# Substitutions in a nanobody against a Microbacteriaceae DUF6036 domain-containing protein

Target, DUF6036 domain-containing protein: MPDDQAQLFTATEILELLAELGDRLASRHETIDAYVVGGAAIAVILDSRKSTEDVDALFSNLRLAIEVGEEIAAERGLPAHWLNSSIQSYIPSWAKTEDTEAKTMVLGGLTVRLASPRWLLAMKMAAGRLKDRRDIADLIRFLDLHSAEEIVDWTIEVHGEGSVILQDSRESLIWQAEEMLRLAWPEG

Starting nanobody, numbered sequentially: QVQLVESGGGLVQPGGSLRLSCVDSRSLISISDVNWYRQAPGKERELVAALFLSGVAMYADSVKGRFTISRDNAKNTVYLQMRDLKPEDTAVYYCNLDNTRRPGDSPWGQGTQVTVSS

The two are predicted to dock like this:
């Protein structure tokens, strides 16, 4: 149904919206750090042809980020939750300080940190969702990874032993990583 | 072996223009994200422009509208076109690549000095 289609954002639209957020924060003399993850980070870094339904991030000031994001949504006719932090329950909170490979840029009052491909891989491996398999394969190819053990060791390192997010056994994670490697490298 | 060579810096008056170049002898620009950083004395190195493999460009607010990043794959060269230069733009400028074939440390060149002074 045309009226029922989800709003989708291109990489260019994502960057324009983040710049608008930064401009509004600067006008208020406020600053926010945003650690951008998920489909938005993938679209910007790997494939501008991909689209995503939202911009999901960890924020240094969640309430202010959502307030300004909702102002933008109201003025531009976007879904109210285009900017959100729904990923909070699925990634370790230390990711935003420990991902030192995240590409960082200041946009007015917003400091954008794009989650690095290695950290995005670990997050998607833990989520275990069928919709993430293509993204995992793309990340494996981008990082030039060929070892299931390396992928799993990194995933466990990111989330920590005993993580409530990462519940699968090492053996189960190895099976999943081997499947993703076959998808990433179909010829060998 | 030399990987990245920045050039095109110099002394310029406020409001002036410069075009920086970064030549990659390993021909990796077409498969990499390309970046320009700058570092002023006593300050941390900061990313001012990125051109992702996706083709998308991202700019720091301090240079948005004045700087343009581009690449020419046939010449293995990345450019930073700088216009309306300000004293605050005085820094050593570095290019680097985020290379998917060799994950890990991004190579750094020696940089090129830009000085904006009356």
């Amino acid at each position: 149904m045309p009226d029922d289609q989800a709003q989708l954002f291109t990489a260019t639209e994502i960057l324009e919206l983040l710049a608008e957020l930064g401009d509004r924060l600067a006008s208020r003399h406020e600053t926010i750090d945003a650690y951008v993850v998920g489909g938005a980070a993938i679209a910007v870094i790997l494939d501008s042809r991909k689209s995503t339904e939202d911009v999901d991030a960890l924020f240094s000031n969640l309430r202010l980020a959502i307030e300004v994001g909702e102002e933008i949504a109201a003025e531009r006719g976007l879904p109210a939750h285009w900017l959100n932090s729904s990923i909070q329950s699925y990634i370790p909170s230390w990711a935003k300080t420990e991902d030192t490979e995240a590409k960082t840029m200041v946009l007015g009052g917003l400091t954008v940190r794009l989650a690095s491909p290695r950290w995005l891989l670990a997050m998607k491996m833990a989520a275990g969702r069928l919709k993430d398999r293509r993204d995992i394969a793309d990340l494996i190819r981008f990082l030039d990874l060929h070892s299931a053990e390396e992928i799993v060791d990194w995933t466990i390192e990111v989330h920590g032993e005993g993580s409530v997010i990462l519940q699968d056994s090492r053996e189960s994670l190895i099976w999943q990583a081997e499947e993703m490697l076959r998808l990433a490298w179909p010829e060998g | 072996q030399v990987q990245l060579v920045e050039s095109g810096g110099g002394l310029v008056q406020p409001g002036g223009s410069l075009r920086l170049s970064c030549v990659d002898s390993r021909s990796l620009i077409s498969i990499s994200d390309v970046n320009w950083y700058r570092q002023a004395p006593g300050k941390e190195r900061e990313l001012v422009a990125a051109l992702f493999l996706s083709g998308v460009a991202m700019y720091a607010d301090s240079v948005k509208g004045r700087f343009t990043i581009s690449r020419d794959n046939a010449k293995n060269t990345v450019y930073l076109q700088m216009r309306d230069l300000k004293p605050e733009d005085t820094a050593v400028y570095y290019c680097n690549l985020d290379n998917t074939r060799r994950p890990g440390d991004s190579p750094w060149g020696q940089g090129t000095q830009v000085t904006v002074s009356s």

All structures and effects on binding were computed, not measured.

## 1. S54N

Binder Ser54 in CDR2 hydrogen-bonded to target Val44 and Ser48 and lay against the Leu46–Ser48 stretch. Predicted binding was weaker with asparagine, so the starting design remained the running best. No reliable pose emerged; the amide may have suited these hydrogen bonds poorly.

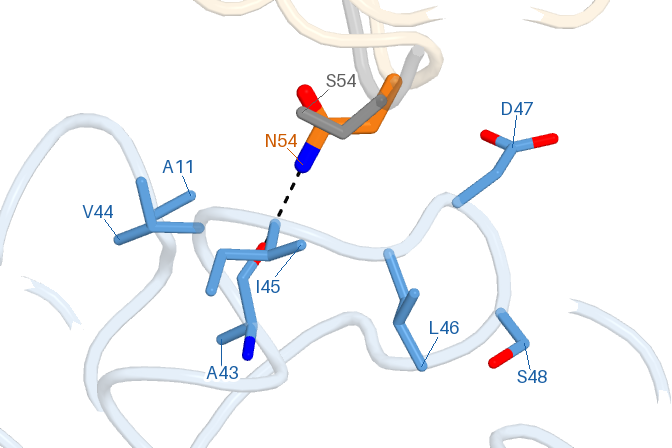
S54N near target Val44 and Leu46–Ser48, with the old side chain gray, the new one orange and target residues blue. These views use one predicted model apiece and draw its polar contacts as dashes; some don't hold up in repeat predictions, and the text doesn't count them.

## 2. N35G, F52V, S54G

Besides Ser54, this step shortened binder Asn35 (CDR1), hydrogen-bonded to target Lys103, and Phe52 (CDR2), nestled against target Val44, Ile45, Lys103 and Leu114. It was predicted to be very damaging. The binder could not be placed confidently, perhaps because both polar and hydrophobic contacts were stripped away.

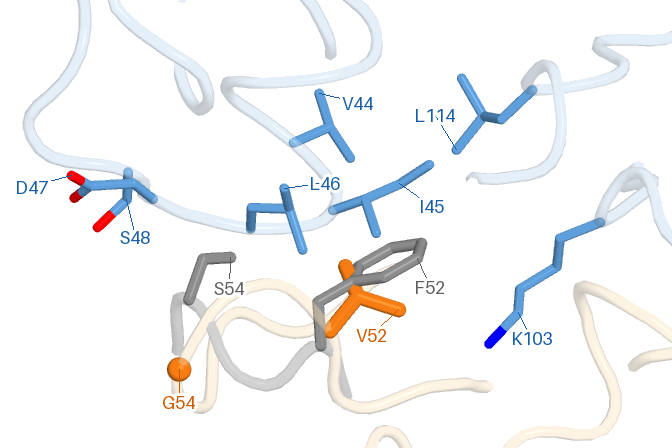
S54G and F52V laid onto the earlier pose, near target Val44, Ile45 and Lys103.

## 3. L53F

Binder Leu53 in CDR2 only grazed target Ile45. Phenylalanine was predicted to be advantageous and was carried forward. Its ring reached target Leu46 and Phe142, plausibly adding hydrophobic contact. Binder Asp33 and Arg101 also gained salt bridges to target Lys103 and Asp144, respectively, and binder Val56 met target Ala11.

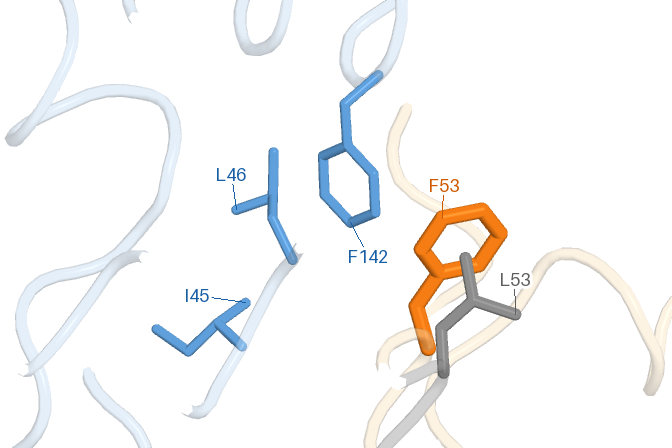
L53F beside target Ile45, Leu46 and Phe142.

## 4. A57W, M58V, D98Q

In CDR2, Ala57 brushed target Leu15, and Met58 rested on target Leu15, Met105 and Leu114; CDR3 Asp98 formed a salt bridge with target Lys103. Predicted binding was far weaker after this step. No dependable pose was found, leaving added bulk, reduced reach and lost charge all possible causes.

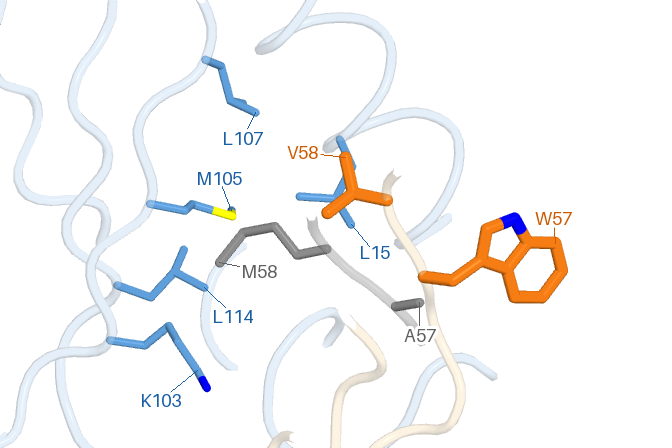
M58V and A57W near target Leu15, Met105 and Leu114.

## 5. V34S, V56I, T100P

CDR1 Val34 had no steady target contact, CDR2 Val56 touched target Ala11 and Ser48, and CDR3 Thr100 lay against target Phe142 and hydrogen-bonded to its backbone. The combination was expected to help and became the running best.

Ile56 and Pro100 kept the same neighbours, and Ser34 stayed out of contact. Proline cannot donate a hydrogen bond, but binder Arg101 now bonded to the Phe142 backbone, while the binder's Ser54 backbone lost its bond to Ser48. A stiffer CDR3 or fuller packing at position 56 may have contributed, although no substitution was isolated.

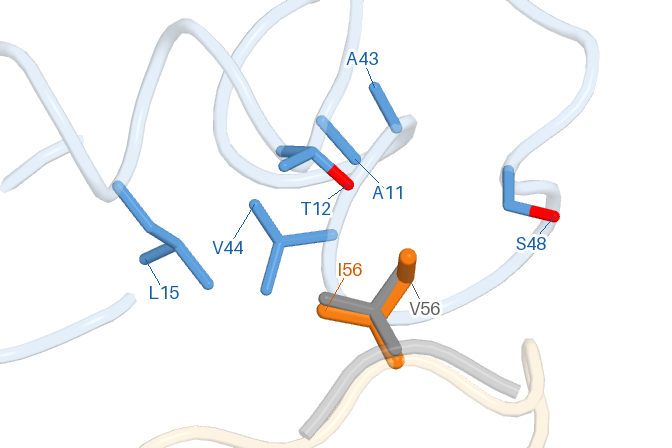
V56I near target Ala11, Leu15 and Ser48.

## 6. A50G

The methyl group of CDR2 Ala50 sat against target Lys103. Removing it was predicted to be very harmful. Gly50 made no lasting contact, binder Leu47 lost target Lys103 and Met105, and binder Met58 lost target Leu15. The methyl probably supported the surrounding packing, or glycine loosened the backbone.

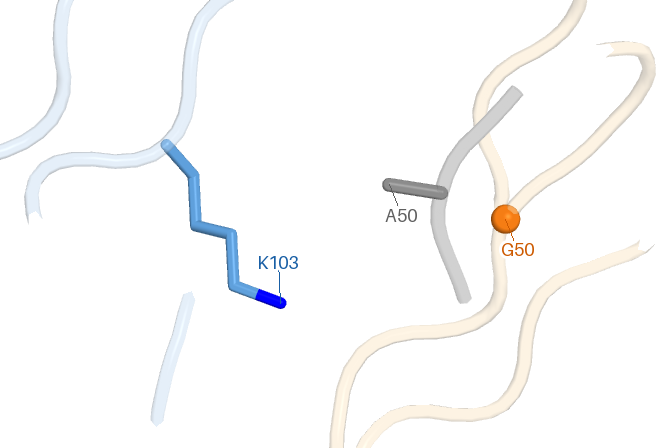
A50G beside target Lys103.

## 7. F52Y, F53Y, S54K

Binder Phe52 contacted target Val44, Ile45, Lys103 and Leu114, Phe53 touched target Phe142, and Ser54 hydrogen-bonded to the target's Val44 and Ile45 backbone. The step was predicted to be tolerated, without displacing the running best.

Both tyrosines kept their ring contacts, while Lys54 traded the hydrogen bonds for packing against target Leu46 and Phe142. Binder Asn35 lost its bond to target Lys103, but binder Ile56 and Met58 reached target Leu15 and Val112, respectively. Gains and losses may have cancelled.

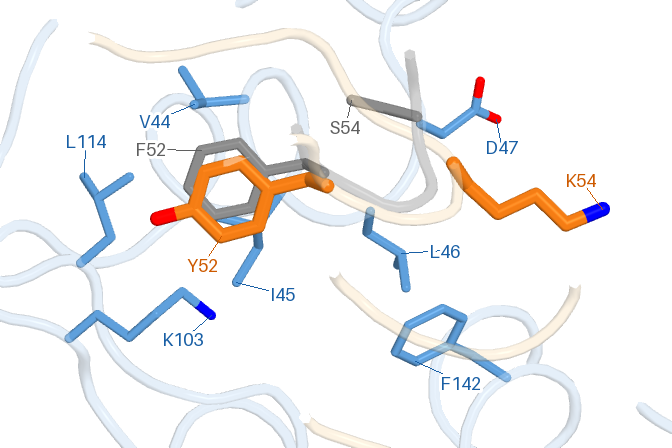
S54K and F52Y near target Val44, Leu46, Lys103 and Phe142.

## 8. F53W

Binder Phe53 leaned on target Phe142. Predicted binding was essentially unchanged with tryptophan, which was not retained. The larger ring also reached target Leu46, suggesting that extra contact here was worth little.

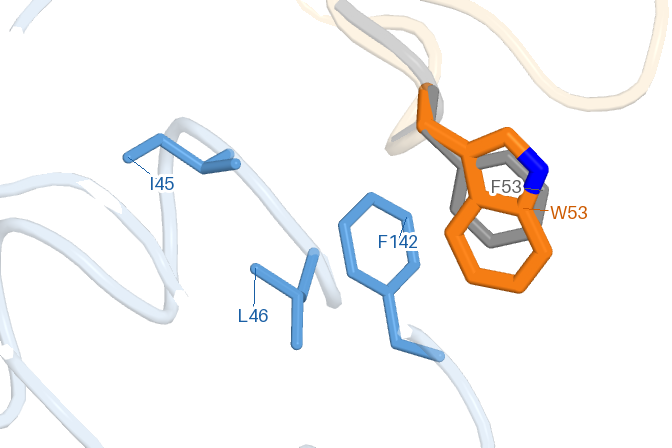
F53W beside target Ile45, Leu46 and Phe142.

## 9. A50S, I56P, P103T

Binder Ala50 touched target Lys103, Ile56 touched target Ala11 and Ser48, and CDR3 Pro103 lay against target Glu101 and Arg118. Replacing them together was expected to hurt greatly. No trustworthy pose resulted. Proline may have distorted CDR2, although either new hydroxyl could also have disturbed packing.

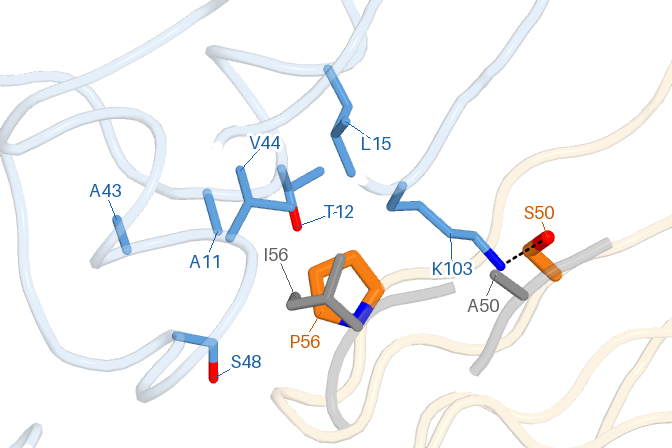
I56P and A50S near target Ala11, Ser48 and Lys103.

## 10. F53L

This step returned binder Phe53, which contacted target Phe142, to leucine. Predicted binding was stronger, making this the running best. Leu53 now reached Phe142, and binder Ser54 regained its backbone bond to target Ser48. The contrast with step 3 suggested that the preference here depended on the substitutions from step 5.

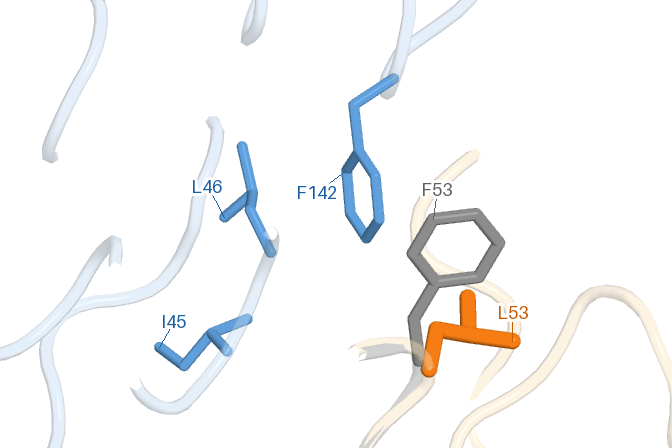
F53L beside target Ile45, Leu46 and Phe142.

## 11. A50P, F52W, S54A

Binder Ala50 and Phe52 both contacted target Lys103, and Ser54 hydrogen-bonded to target Val44, Ile45 and Ser48. The combination was predicted to be severely damaging, and its placement was uncertain. Backbone strain from proline, crowding by tryptophan or the missing hydroxyl could each have been responsible.

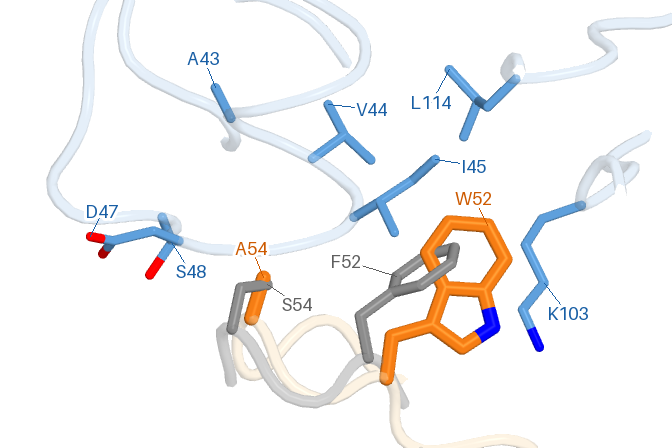
S54A and F52W near target Val44, Ile45, Ser48 and Lys103.

## 12. Y59P

CDR2 Tyr59 made only glancing contact with target Met105 and Leu107. With proline, predicted binding was far weaker. Pro59 still skimmed Met105, but framework Asp61 lost its backbone hydrogen bond to target Val106. Proline probably bent the segment that paired with this target strand.

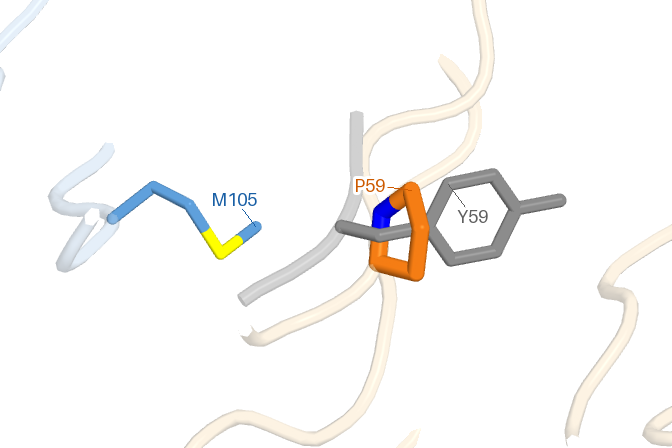
Y59P beside target Met105.

## 13. N35Y, I56L, R101K

Binder Asn35 hydrogen-bonded to target Lys103, Ile56 met target Ala11 and Ser48, and Arg101 bonded to the backbone of target Arg141 and Phe142. This step was predicted to be highly harmful and gave no convincing pose. Tyrosine may have crowded Lys103, though leucine's different branching could also have mattered.

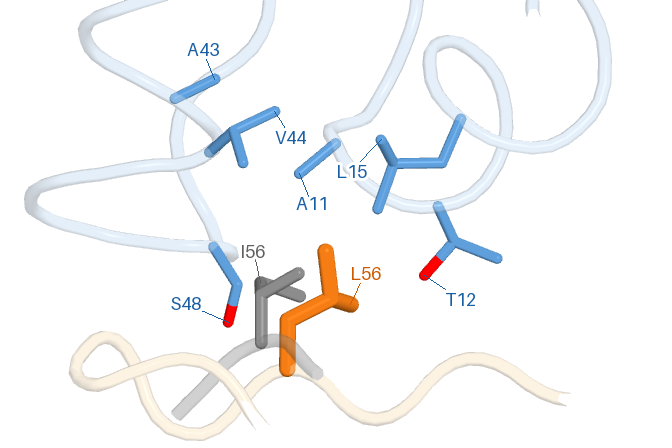
I56L near target Ala11, Leu15 and Ser48.

## 14. R101K

Besides its hydrogen bonds, CDR3 Arg101 lay along target Leu143 and Asp144. Lysine alone was predicted to be harmless, and the running best stood. Lys101 kept only the Asp144 contact, so arginine's hydrogen bonds appeared dispensable, at least with the charge preserved. This pointed to N35Y or I56L in step 13.

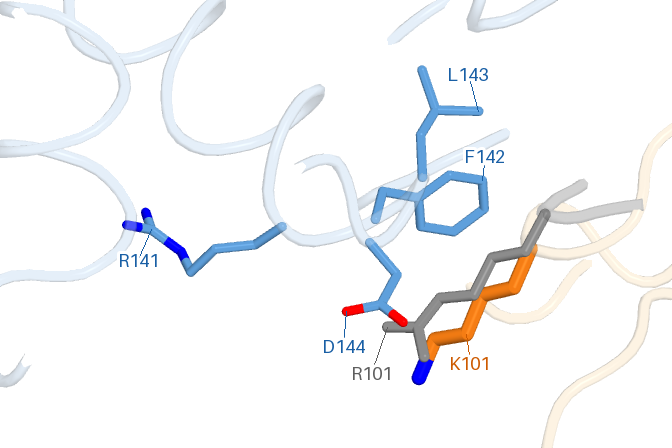
R101K beside target Arg141, Phe142, Leu143 and Asp144.

## 15. S54T, Y59K, R101Q

Binder Ser54 lay along target Val44–Ser48, Tyr59 grazed target Met105 and Leu107, and Arg101 engaged target Arg141–Asp144. Together the substitutions were expected to hurt substantially. Thr54 kept the bonds to Val44 and Ser48 but not Ile45, Lys59 remained peripheral, and Gln101 touched only Asp144. Losing positive charge near that aspartate may have mattered, but the contacts did not single out a cause.

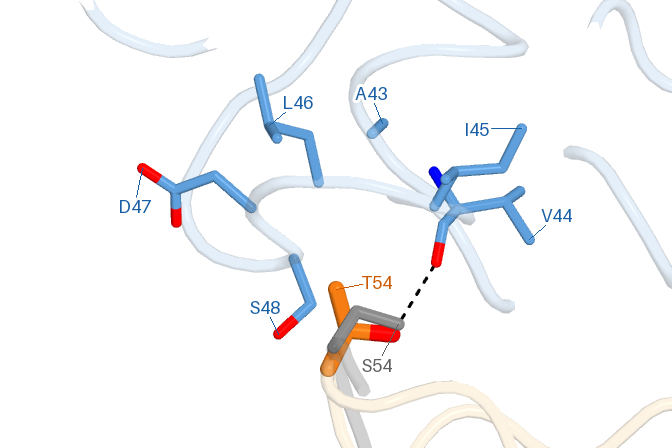
S54T beside target Ala43–Ser48.

## 16. S54L

Binder Ser54 bonded to target Val44 through its hydroxyl and to target Ile45 and Ser48 through its backbone. Leucine was predicted to be very damaging. It rested on target Leu46 and made none of these bonds. Lysine had also lost them in step 7, where its reach to target Phe142 or the accompanying tyrosines may have compensated.

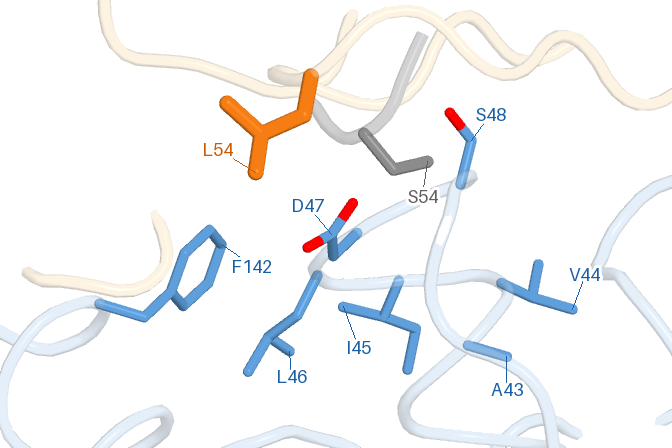
S54L near target Val44, Leu46, Ser48 and Phe142.

## The final design and what the predictions favored

The best design came from step 10. It differed from the start by V34S, V56I and T100P, and its predicted binding was far stronger.

Final nanobody: QVQLVESGGGLVQPGGSLRLSCVDSRSLISISDSNWYRQAPGKERELVAALFLSGIAMYADSVKGRFTISRDNAKNTVYLQMRDLKPEDTAVYYCNLDNPRRPGDSPWGQGTQVTVSS

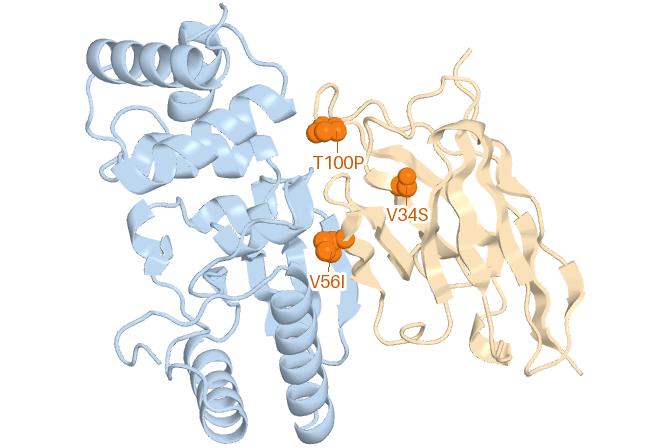
The final complex, with the target pale blue, the binder pale orange and side chains that differ from the start as orange spheres.

The predictions favored surrounding target Lys103 with acidic partners (binder Asp33 and Asp98), a small hydrogen-bonding residue (Asn35) and nonpolar packing (Leu47, Ala50 and an aromatic ring at 52). Binder Ile56 and Met58 supplied hydrophobic contact around target Ala11, Leu15 and Met105, while Ser54 suited the backbone of target Val44–Ser48. Near target Phe142, the favored arrangement was binder Leu53 with Pro100 and a basic residue at 101; larger rings at 53 offered no consistent gain.

The clearest changes to avoid were glycine at binder position 50, asparagine or leucine at 54, and proline at 59. Combinations that put proline at 50 or 56, or replaced Asn35 or Asp98, were also predicted to be harmful, although their individual effects remained unresolved.